Nanobody substitutions against a Marivita DUF6362 family protein

A helix-borne tryptophan, flanked by lysines and arginines, marks this site on a DUF6362 family protein from Marivita sp. All structures and outcomes here come from computation, with nothing measured at the bench.

Target: MGGDWTRAMVADRLDLAADVMRSLPPVGPQGYVSAWPEYLSSFADQVEQEPRMKKPLPSPRMITQADEAMLWLRWLDKDIGEILWARANRKPWKRITWRHGISRATAHRRYEYGLAVIVWRLNGRPVPRKRSMEFVIGQTV

Starting nanobody: QVQLQESGGGLVQPGGSLRLSCAASGTNVQFSPMGWYRQAPGKERELVASIDLFGDTKYAESVEGRFTISRDNVKNTLYLQMNSLKPEDTAMYYCRDDLMDSWGQGTQVTVSS

A model of the two together, with the target as the first chain:
């Protein structure tokens, strides 16, 4: 099962991505971005040497994983991608249903469908265009 | 936690321009769907412009072609560039973080001869 993705694994990666993106400093002027490795090295050294009162920066690997997960959202219809991202950021279902003008049952189904579409793509399967959301979800773990 | 602070409003003549700013903290404007709303006296608050997670924008028909929403990820700030202003654009303008359901305090825009 080493290469087989599940809906839970996708959800976990999106949760991580949301945490990572909240931890990143704002993108600086062009010079700030071009000095990114130097900034991370200097800041990481400070965090390791100072008391644990400050939130540590994400590792380069965590940043790469978060960027990849953000790209997965582009595979989805925008409304579904917004639902997944909102849940990754712990937005209550009540707020999601109000924003999208949908029932809670519909929001949950679209959330699971969004995860399933990502799972299909990551497992190398084309998503069928003429099958129900329930079929697409049901063919994933 | 999320704080949104609008600025840049004021009194302007018809045909003039203003740029509204919304400085954010406790959230990252790059990764949040954001929007500008306005409320004229006696009217409901209405969406003026929005920018989604992927940078795609939407505008109310009444402002399309005249207003531009944008963001500066360095300053963590959302903008509304308002050109060709009309008296009908007079309202309190609010910034909103649609992910965190947070509102700013508003900035007044008054367009009058």
């Amino acid at each position: 099962m080493g290469g087989d993705w599940t809906r839970a694994m996708v959800a976990d990666r999106l949760d991580l991505a949301a945490d990572v993106m909240r931890s990143l400093p704002p993108v600086g002027p062009q010079g700030y971005v071009s000095a990114w490795p130097e900034y991370l090295s200097s800041f990481a050294d400070q965090v390791e040497q100072e008391p644990r009162m400050k939130k540590p920066l994400p590792s380069p690997r965590m940043i790469t994983q978060a960027d990849e997960a953000m790209l997965w959202l582009r595979w989805l219809d925008k409304d579904i991608g917004e639902i997944l991202w909102a849940r990754a950021n712990r937005k209550p279902w009540k707020r999601i249903t109000w924003r999208h003008g949908i029932s809670r049952a519909t929001a949950h189904r679209r959330y699971e469908y969004g995860l399933a579409v990502i799972v299909w793509r990551l497992n190398g399967r084309p998503v069928p265009r003429k099958r129900s959301m329930e079929f697409v979800i049901g063919q994933t773990v | 936690q999320v704080q949104l602070q609008e600025s840049g409003g004021g009194l302007v003549q018809p045909g003039g321009s203003l740029r509204l700013s919304c400085a954010a903290s406790g959230t990252n404007v790059q990764f949040s769907p954001m929007g500008w709303y306005r409320q004229a006296p006696g009217k409901e608050r209405e969406l003026v412009a929005s920018i989604d997670l992927f940078g795609d924008t939407k505008y109310a028909e009444s402002v399309e072609g005249r207003f531009t929403i944008s963001r500066d990820n360095v300053k963590n700030t959302l903008y509304l560039q308002m050109n060709s202003l009309k008296p009908e654009d007079t309202a309190m303008y609010y910034c909103r973080d649609d992910l965190m359901d947070s509102w700013g305090q508003g900035t007044q825009v008054t367009v009058s001869s």

Numbering runs sequentially along each chain, without an antibody scheme. The binder's CDR1 and CDR2 both meet that tryptophan, Trp85, while CDR3 faces target Lys91, Arg95 and Arg99. Each step alters the working design, the best binder so far.

1. Leu53Asn/Asp98Gly. In CDR2, Leu53 rests on target Met70 and Trp85. In CDR3, Asp98 forms a salt bridge with target Arg99 and a backbone hydrogen bond to Lys91. The variant ranks far worse and has no reliable pose. Lost nonpolar contact, lost charge pairing or a floppier loop could each contribute.

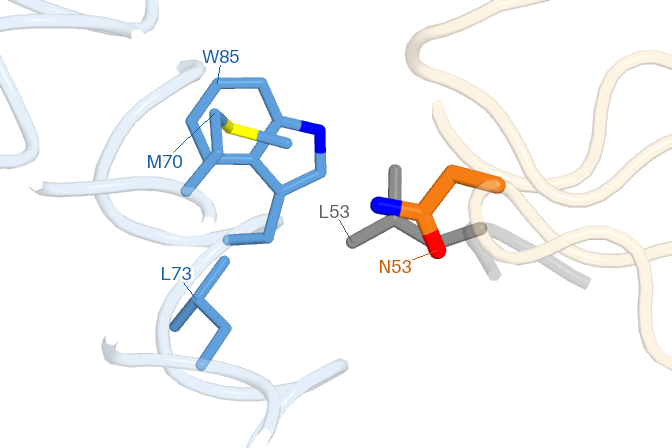
Leu53Asn beside target Met70, Leu73 and Trp85, with the old side chain gray, the new one orange and target residues blue. Only one of the repeated predictions is pictured each time, with dashes for its possible hydrogen bonds; the text counts only contacts that most of the models share.

2. Asp98Glu/Met100Trp. Both lie in CDR3, where Asp98 engages target Lys91 and Arg99, and Met100 has no lasting partner. Predicted binding is improved, and this becomes the working design. Glu98 keeps the salt bridge to target Arg99, lies against it and adds a backbone hydrogen bond. Trp100 covers target Asn89 and Lys91, its backbone bonding to Arg95. Longer reach and a broader contact surface may both help.

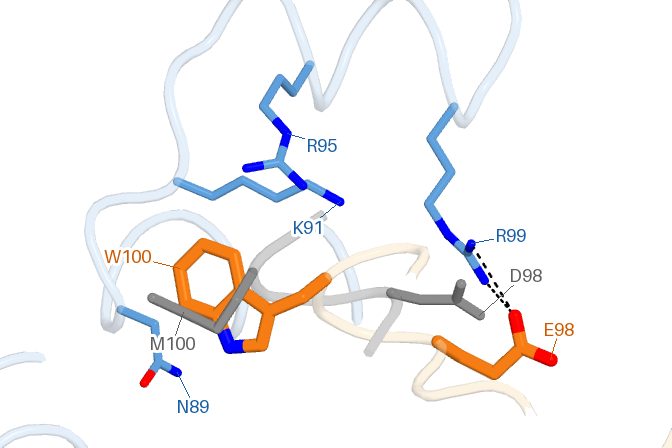
Asp98Glu/Met100Trp with target Asn89, Lys91, Arg95 and Arg99.

3. Pro33Lys/Asp101Glu. Pro33 in CDR1 makes no persistent contact, while Asp101 in CDR3 pairs with target Lys91 and Arg99. This ranks worse. Lys33 pairs with target Glu82 but also approaches Arg99, and Glu101 trades Arg99 for target Arg95. Giving Arg99 a positive neighbor while removing an acidic partner is plausibly costly.

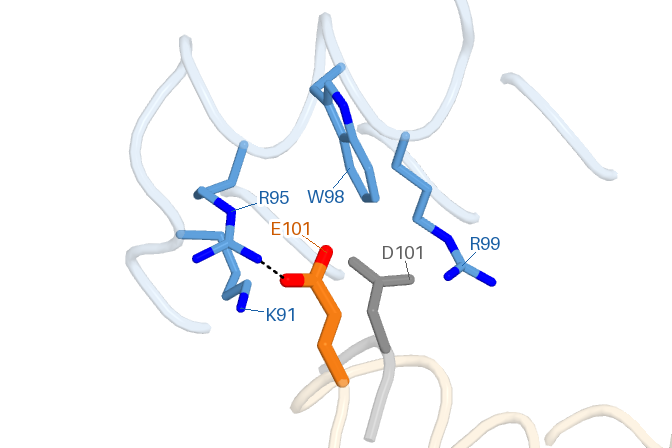
Asp101Glu with target Lys91, Arg95, Trp98 and Arg99.

4. Arg96Asp/Glu98Gln. Arg96 in CDR3 sits near the like-charged target Arg99, which Glu98 engages. The variant ranks better and is carried forward as the working design, Trp100 included. Asp96 now forms a salt bridge with target Arg99, while Gln98 lies along that arginine and bonds through its backbone to Lys91. Binder Asp101 also gains target Arg95 and Trp98. Turning repulsion into attraction probably helps, though the two substitutions cannot be separated.

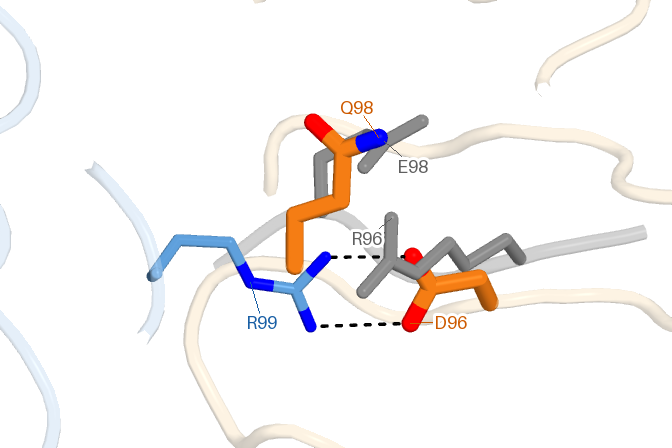
Arg96Asp/Glu98Gln beside target Arg99.

5. Gln98Lys/Leu99Arg. Both CDR3 residues make backbone hydrogen bonds to target Lys91. Gln98 also touches target Arg99, and Leu99 sits on target Ala86 and Asn89. Predicted binding is sharply reduced, and no dependable pose emerges. The basic patch likely repels the added positive charges.

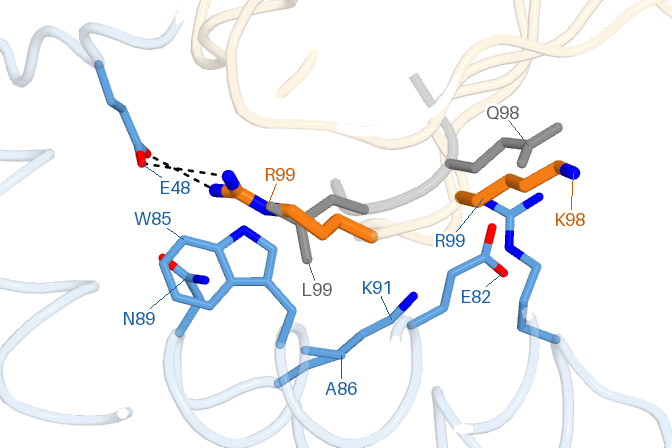
Gln98Lys/Leu99Arg with target Ala86, Asn89, Lys91 and Arg99.

6. Gln98Thr/Asp101Glu. Gln98 contacts target Lys91 and Arg99, while Asp101 pairs with both of these and Arg95, and leans on Trp98. The result ranks much worse. Thr98 stays against Arg99 but loses the backbone bond, Glu101 only grazes Lys91 and Arg95, and binder Asp96 loses its salt bridge. Since charge is conserved, side-chain shape and length appear to matter.

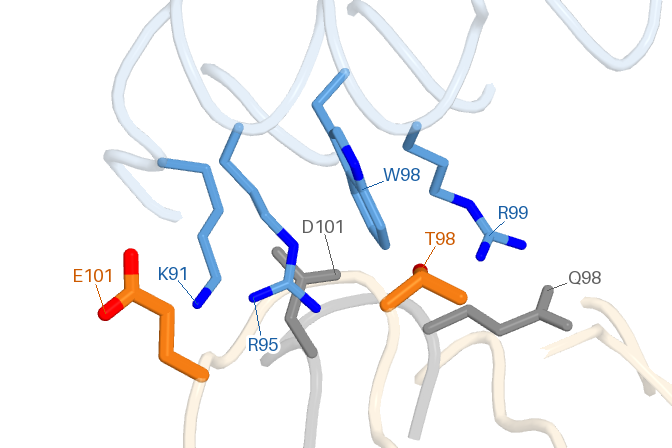
Gln98Thr/Asp101Glu with target Lys91, Arg95, Trp98 and Arg99.

7. Phe54Tyr/Asp97Glu. Phe54 in CDR2 nestles against target Met70, Leu73 and Arg74, and Asp97 in CDR3 just brushes target Arg99. Predicted binding is reduced. Glu97 remains peripheral. Tyr54 hydrogen-bonds to the backbone of target Leu73 and reaches Lys78 but leaves Met70, so the new polar bond may not repay the lost nonpolar contact.

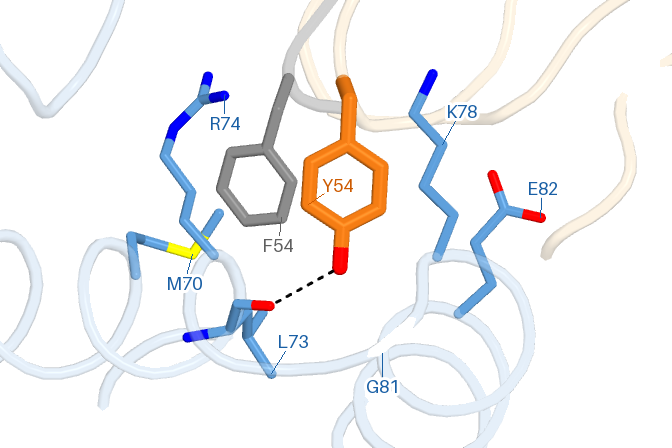
Phe54Tyr among target Met70, Leu73, Arg74 and Lys78.

8. Gln30His/Asp96Asn. Gln30 in CDR1 skims target Val27 and Tyr32, and Asp96 pairs with target Arg99. This variant ranks worse. His30 finds no regular partner, and Asn96 holds Arg99 by a hydrogen bond in place of the salt bridge. Asparagine is close to aspartate in size, which suggests that the charge is useful, although His30 may share responsibility.

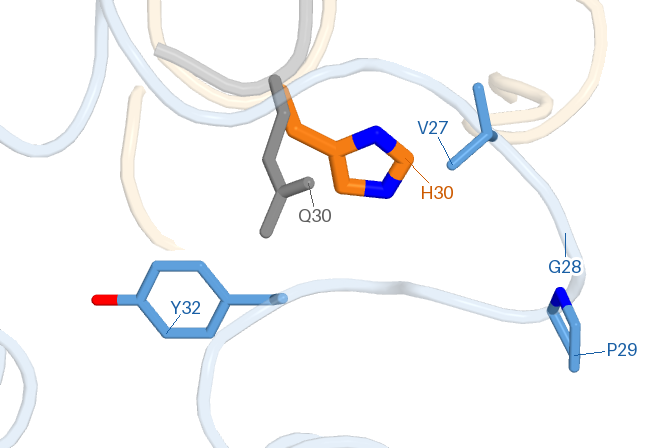
Gln30His near target Val27, Gly28, Pro29 and Tyr32.

9. Phe54Tyr/Asp101Glu. Phe54 touches target Met70, Leu73 and Arg74, while Asp101 bridges target Lys91, Arg95 and Arg99. Predicted binding is greatly reduced. Tyr54 again bonds to the Leu73 backbone and gives up Met70, and Glu101 retains only Lys91. The larger drop than in step 7 hints that glutamate fits the basic cluster poorly.

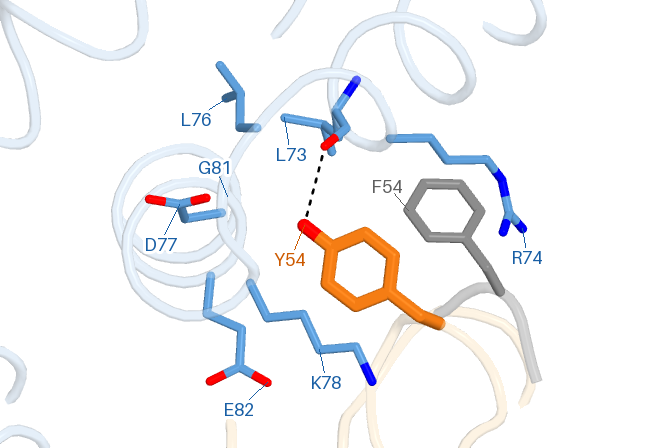
Phe54Tyr with target Leu73, Arg74 and Lys78.

10. Leu53Val/Phe54His. Leu53 lies on target Trp85, and Phe54 on target Met70, Leu73 and Arg74. The pair ranks far worse, with no trustworthy placement of the binder. A shorter aliphatic side chain and a more polar ring probably cover this largely hydrophobic patch less well.

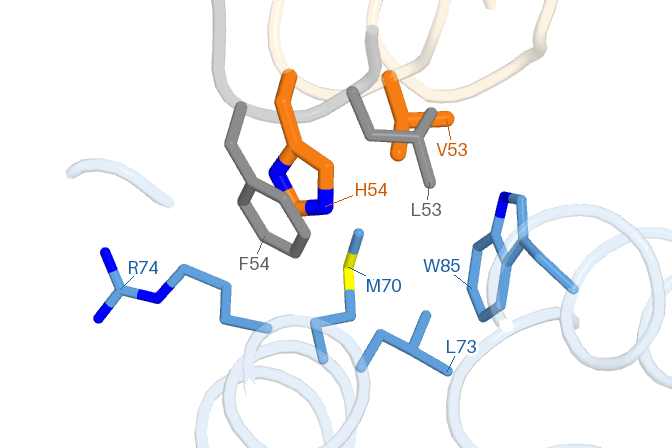
Leu53Val/Phe54His with target Met70, Leu73, Arg74 and Trp85.

11. Leu53Phe/Gln98Glu. Leu53 meets target Trp85, and Gln98 meets target Lys91 and Arg99. Predicted binding is strongly reduced, and the pose is too uncertain for contacts to explain why. Glu98 is accepted in step 2, so suspicion falls on the bulkier Phe53, but the glutamate could also be repelled by the binder's newer Asp96.

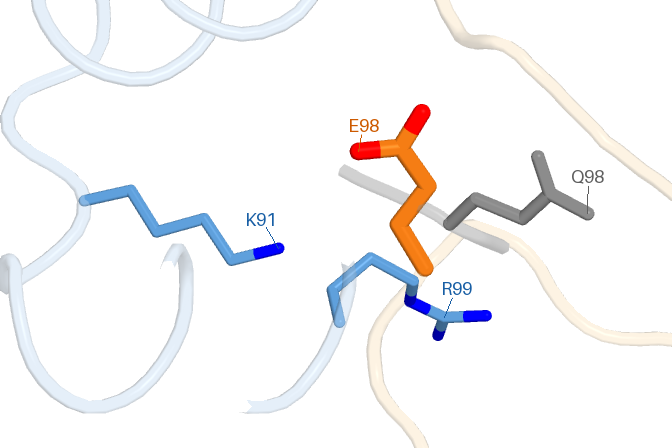
Gln98Glu beside target Lys91 and Arg99.

12. Asp96Leu/Leu99Arg. Asp96 pairs with target Arg99, and Leu99 rests on target Ala86 and Asn89. The variant ranks much worse and cannot be placed with confidence. Removing an acid while adding a base presumably spoils the charge match between CDR3 and the target.

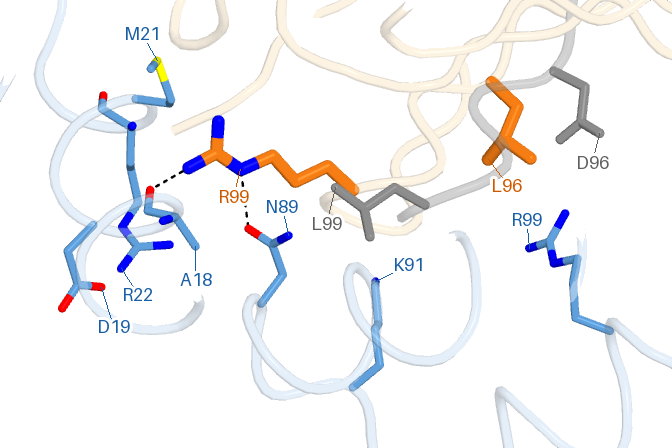
Asp96Leu/Leu99Arg with target Met21, Arg22, Asn89, Lys91 and Arg99.

13. Asp96Leu/Leu99Ala. The same salt bridge to target Arg99 and contacts with Ala86 and Asn89 are in play. Predicted binding is again greatly reduced, leaving the pose unresolved. The drop thus needs no added arginine, and may reflect loss of the acid, of the leucine's bulk, or of both.

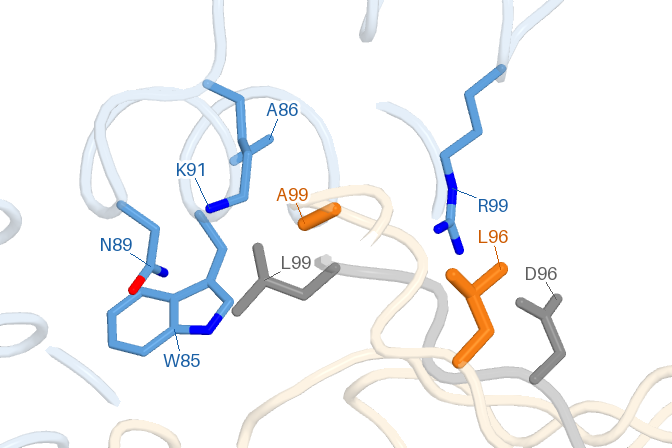
Asp96Leu/Leu99Ala with target Trp85, Ala86, Asn89, Lys91 and Arg99.

14. Asp56Glu/Asp101Tyr. Asp56 in CDR2 pairs with target Lys78, and Asp101 with target Lys91, Arg95 and Arg99. This ranks far worse and yields no convincing pose. Tyrosine cannot form salt bridges, which is a likely cause, though lengthening the acid at position 56 may also matter.

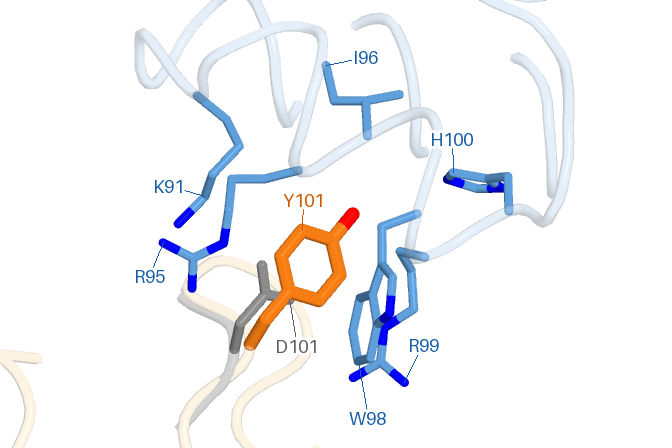
Asp101Tyr with target Lys91, Arg95, Trp98 and Arg99.

15. Leu53Ser/Asp101Ser. Leu53 contacts target Trp85, while Asp101 sits in the target's basic cluster. Predicted binding is heavily reduced, and the binder's position is uncertain. Serine seems to offer too little nonpolar surface at one site and lacks the charge for the other.

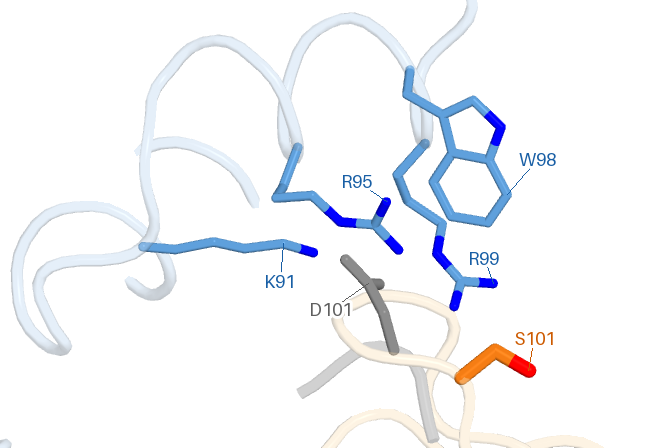
Asp101Ser with target Lys91, Arg95, Trp98 and Arg99.

16. Gln98Asp/Asp101Ile. Both old residues contact target Lys91 and Arg99, and Asp101 also reaches target Arg95 and Trp98. The variant ranks far worse. The binder shifts, and Asp98 pairs with Lys91 and Arg99, but Ile101 has no stable contact and Asp96 loses its salt bridge. An acid at position 98 apparently cannot stand in for the one at 101.

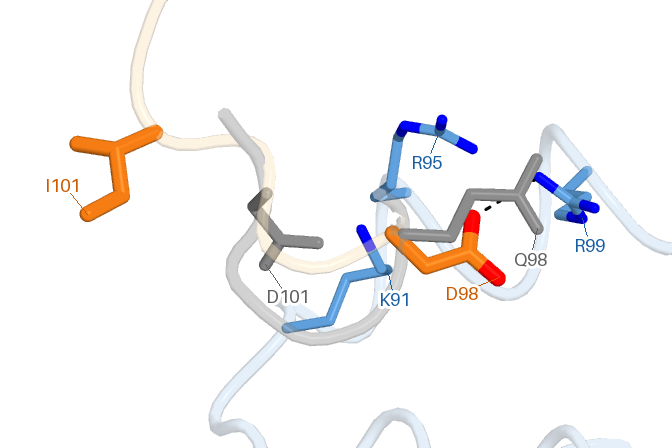
Gln98Asp/Asp101Ile with target Lys91, Arg95 and Arg99.

The best design overall comes from step 4 and carries Arg96Asp/Asp98Gln/Met100Trp relative to the start. It ranks far better than the starting nanobody, and its interface is predicted with moderate confidence.

Final nanobody: QVQLQESGGGLVQPGGSLRLSCAASGTNVQFSPMGWYRQAPGKERELVASIDLFGDTKYAESVEGRFTISRDNVKNTLYLQMNSLKPEDTAMYYCDDQLWDSWGQGTQVTVSS

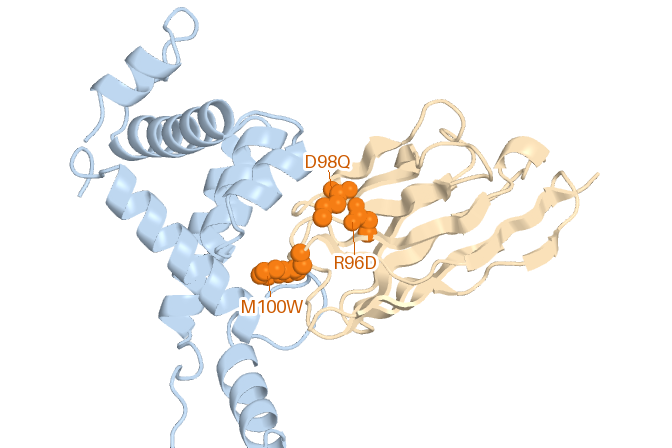
The final complex, with the target pale blue, the binder pale orange and the Arg96Asp/Asp98Gln/Met100Trp side chains as orange spheres.

The predictions favor an acidic CDR3 facing target Lys91, Arg95 and Arg99. Binder Asp101 reaches all of them with its short side chain, and Asp96 adds a salt bridge to Arg99. With Asp96 present, position 98 can be a neutral glutamine. Binder Leu99 and Trp100 supply bulky nonpolar surface around target Asn89.

In CDR2, the models prefer Leu53 on target Trp85 and Phe54 on target Met70, Leu73 and Arg74, with Asp52 and Asp56 paired to target Lys78. Phe31 in CDR1 covers target Met21 and Met70, though neither it nor Asp52 is varied here.

Because substitutions come in pairs, preferences at single positions remain inferences. The predictions argue against adding positive charge near the basic cluster, neutralizing Asp96, changing the size or polarity of Leu53, Phe54 or Leu99, and replacing Asp101, even with glutamate.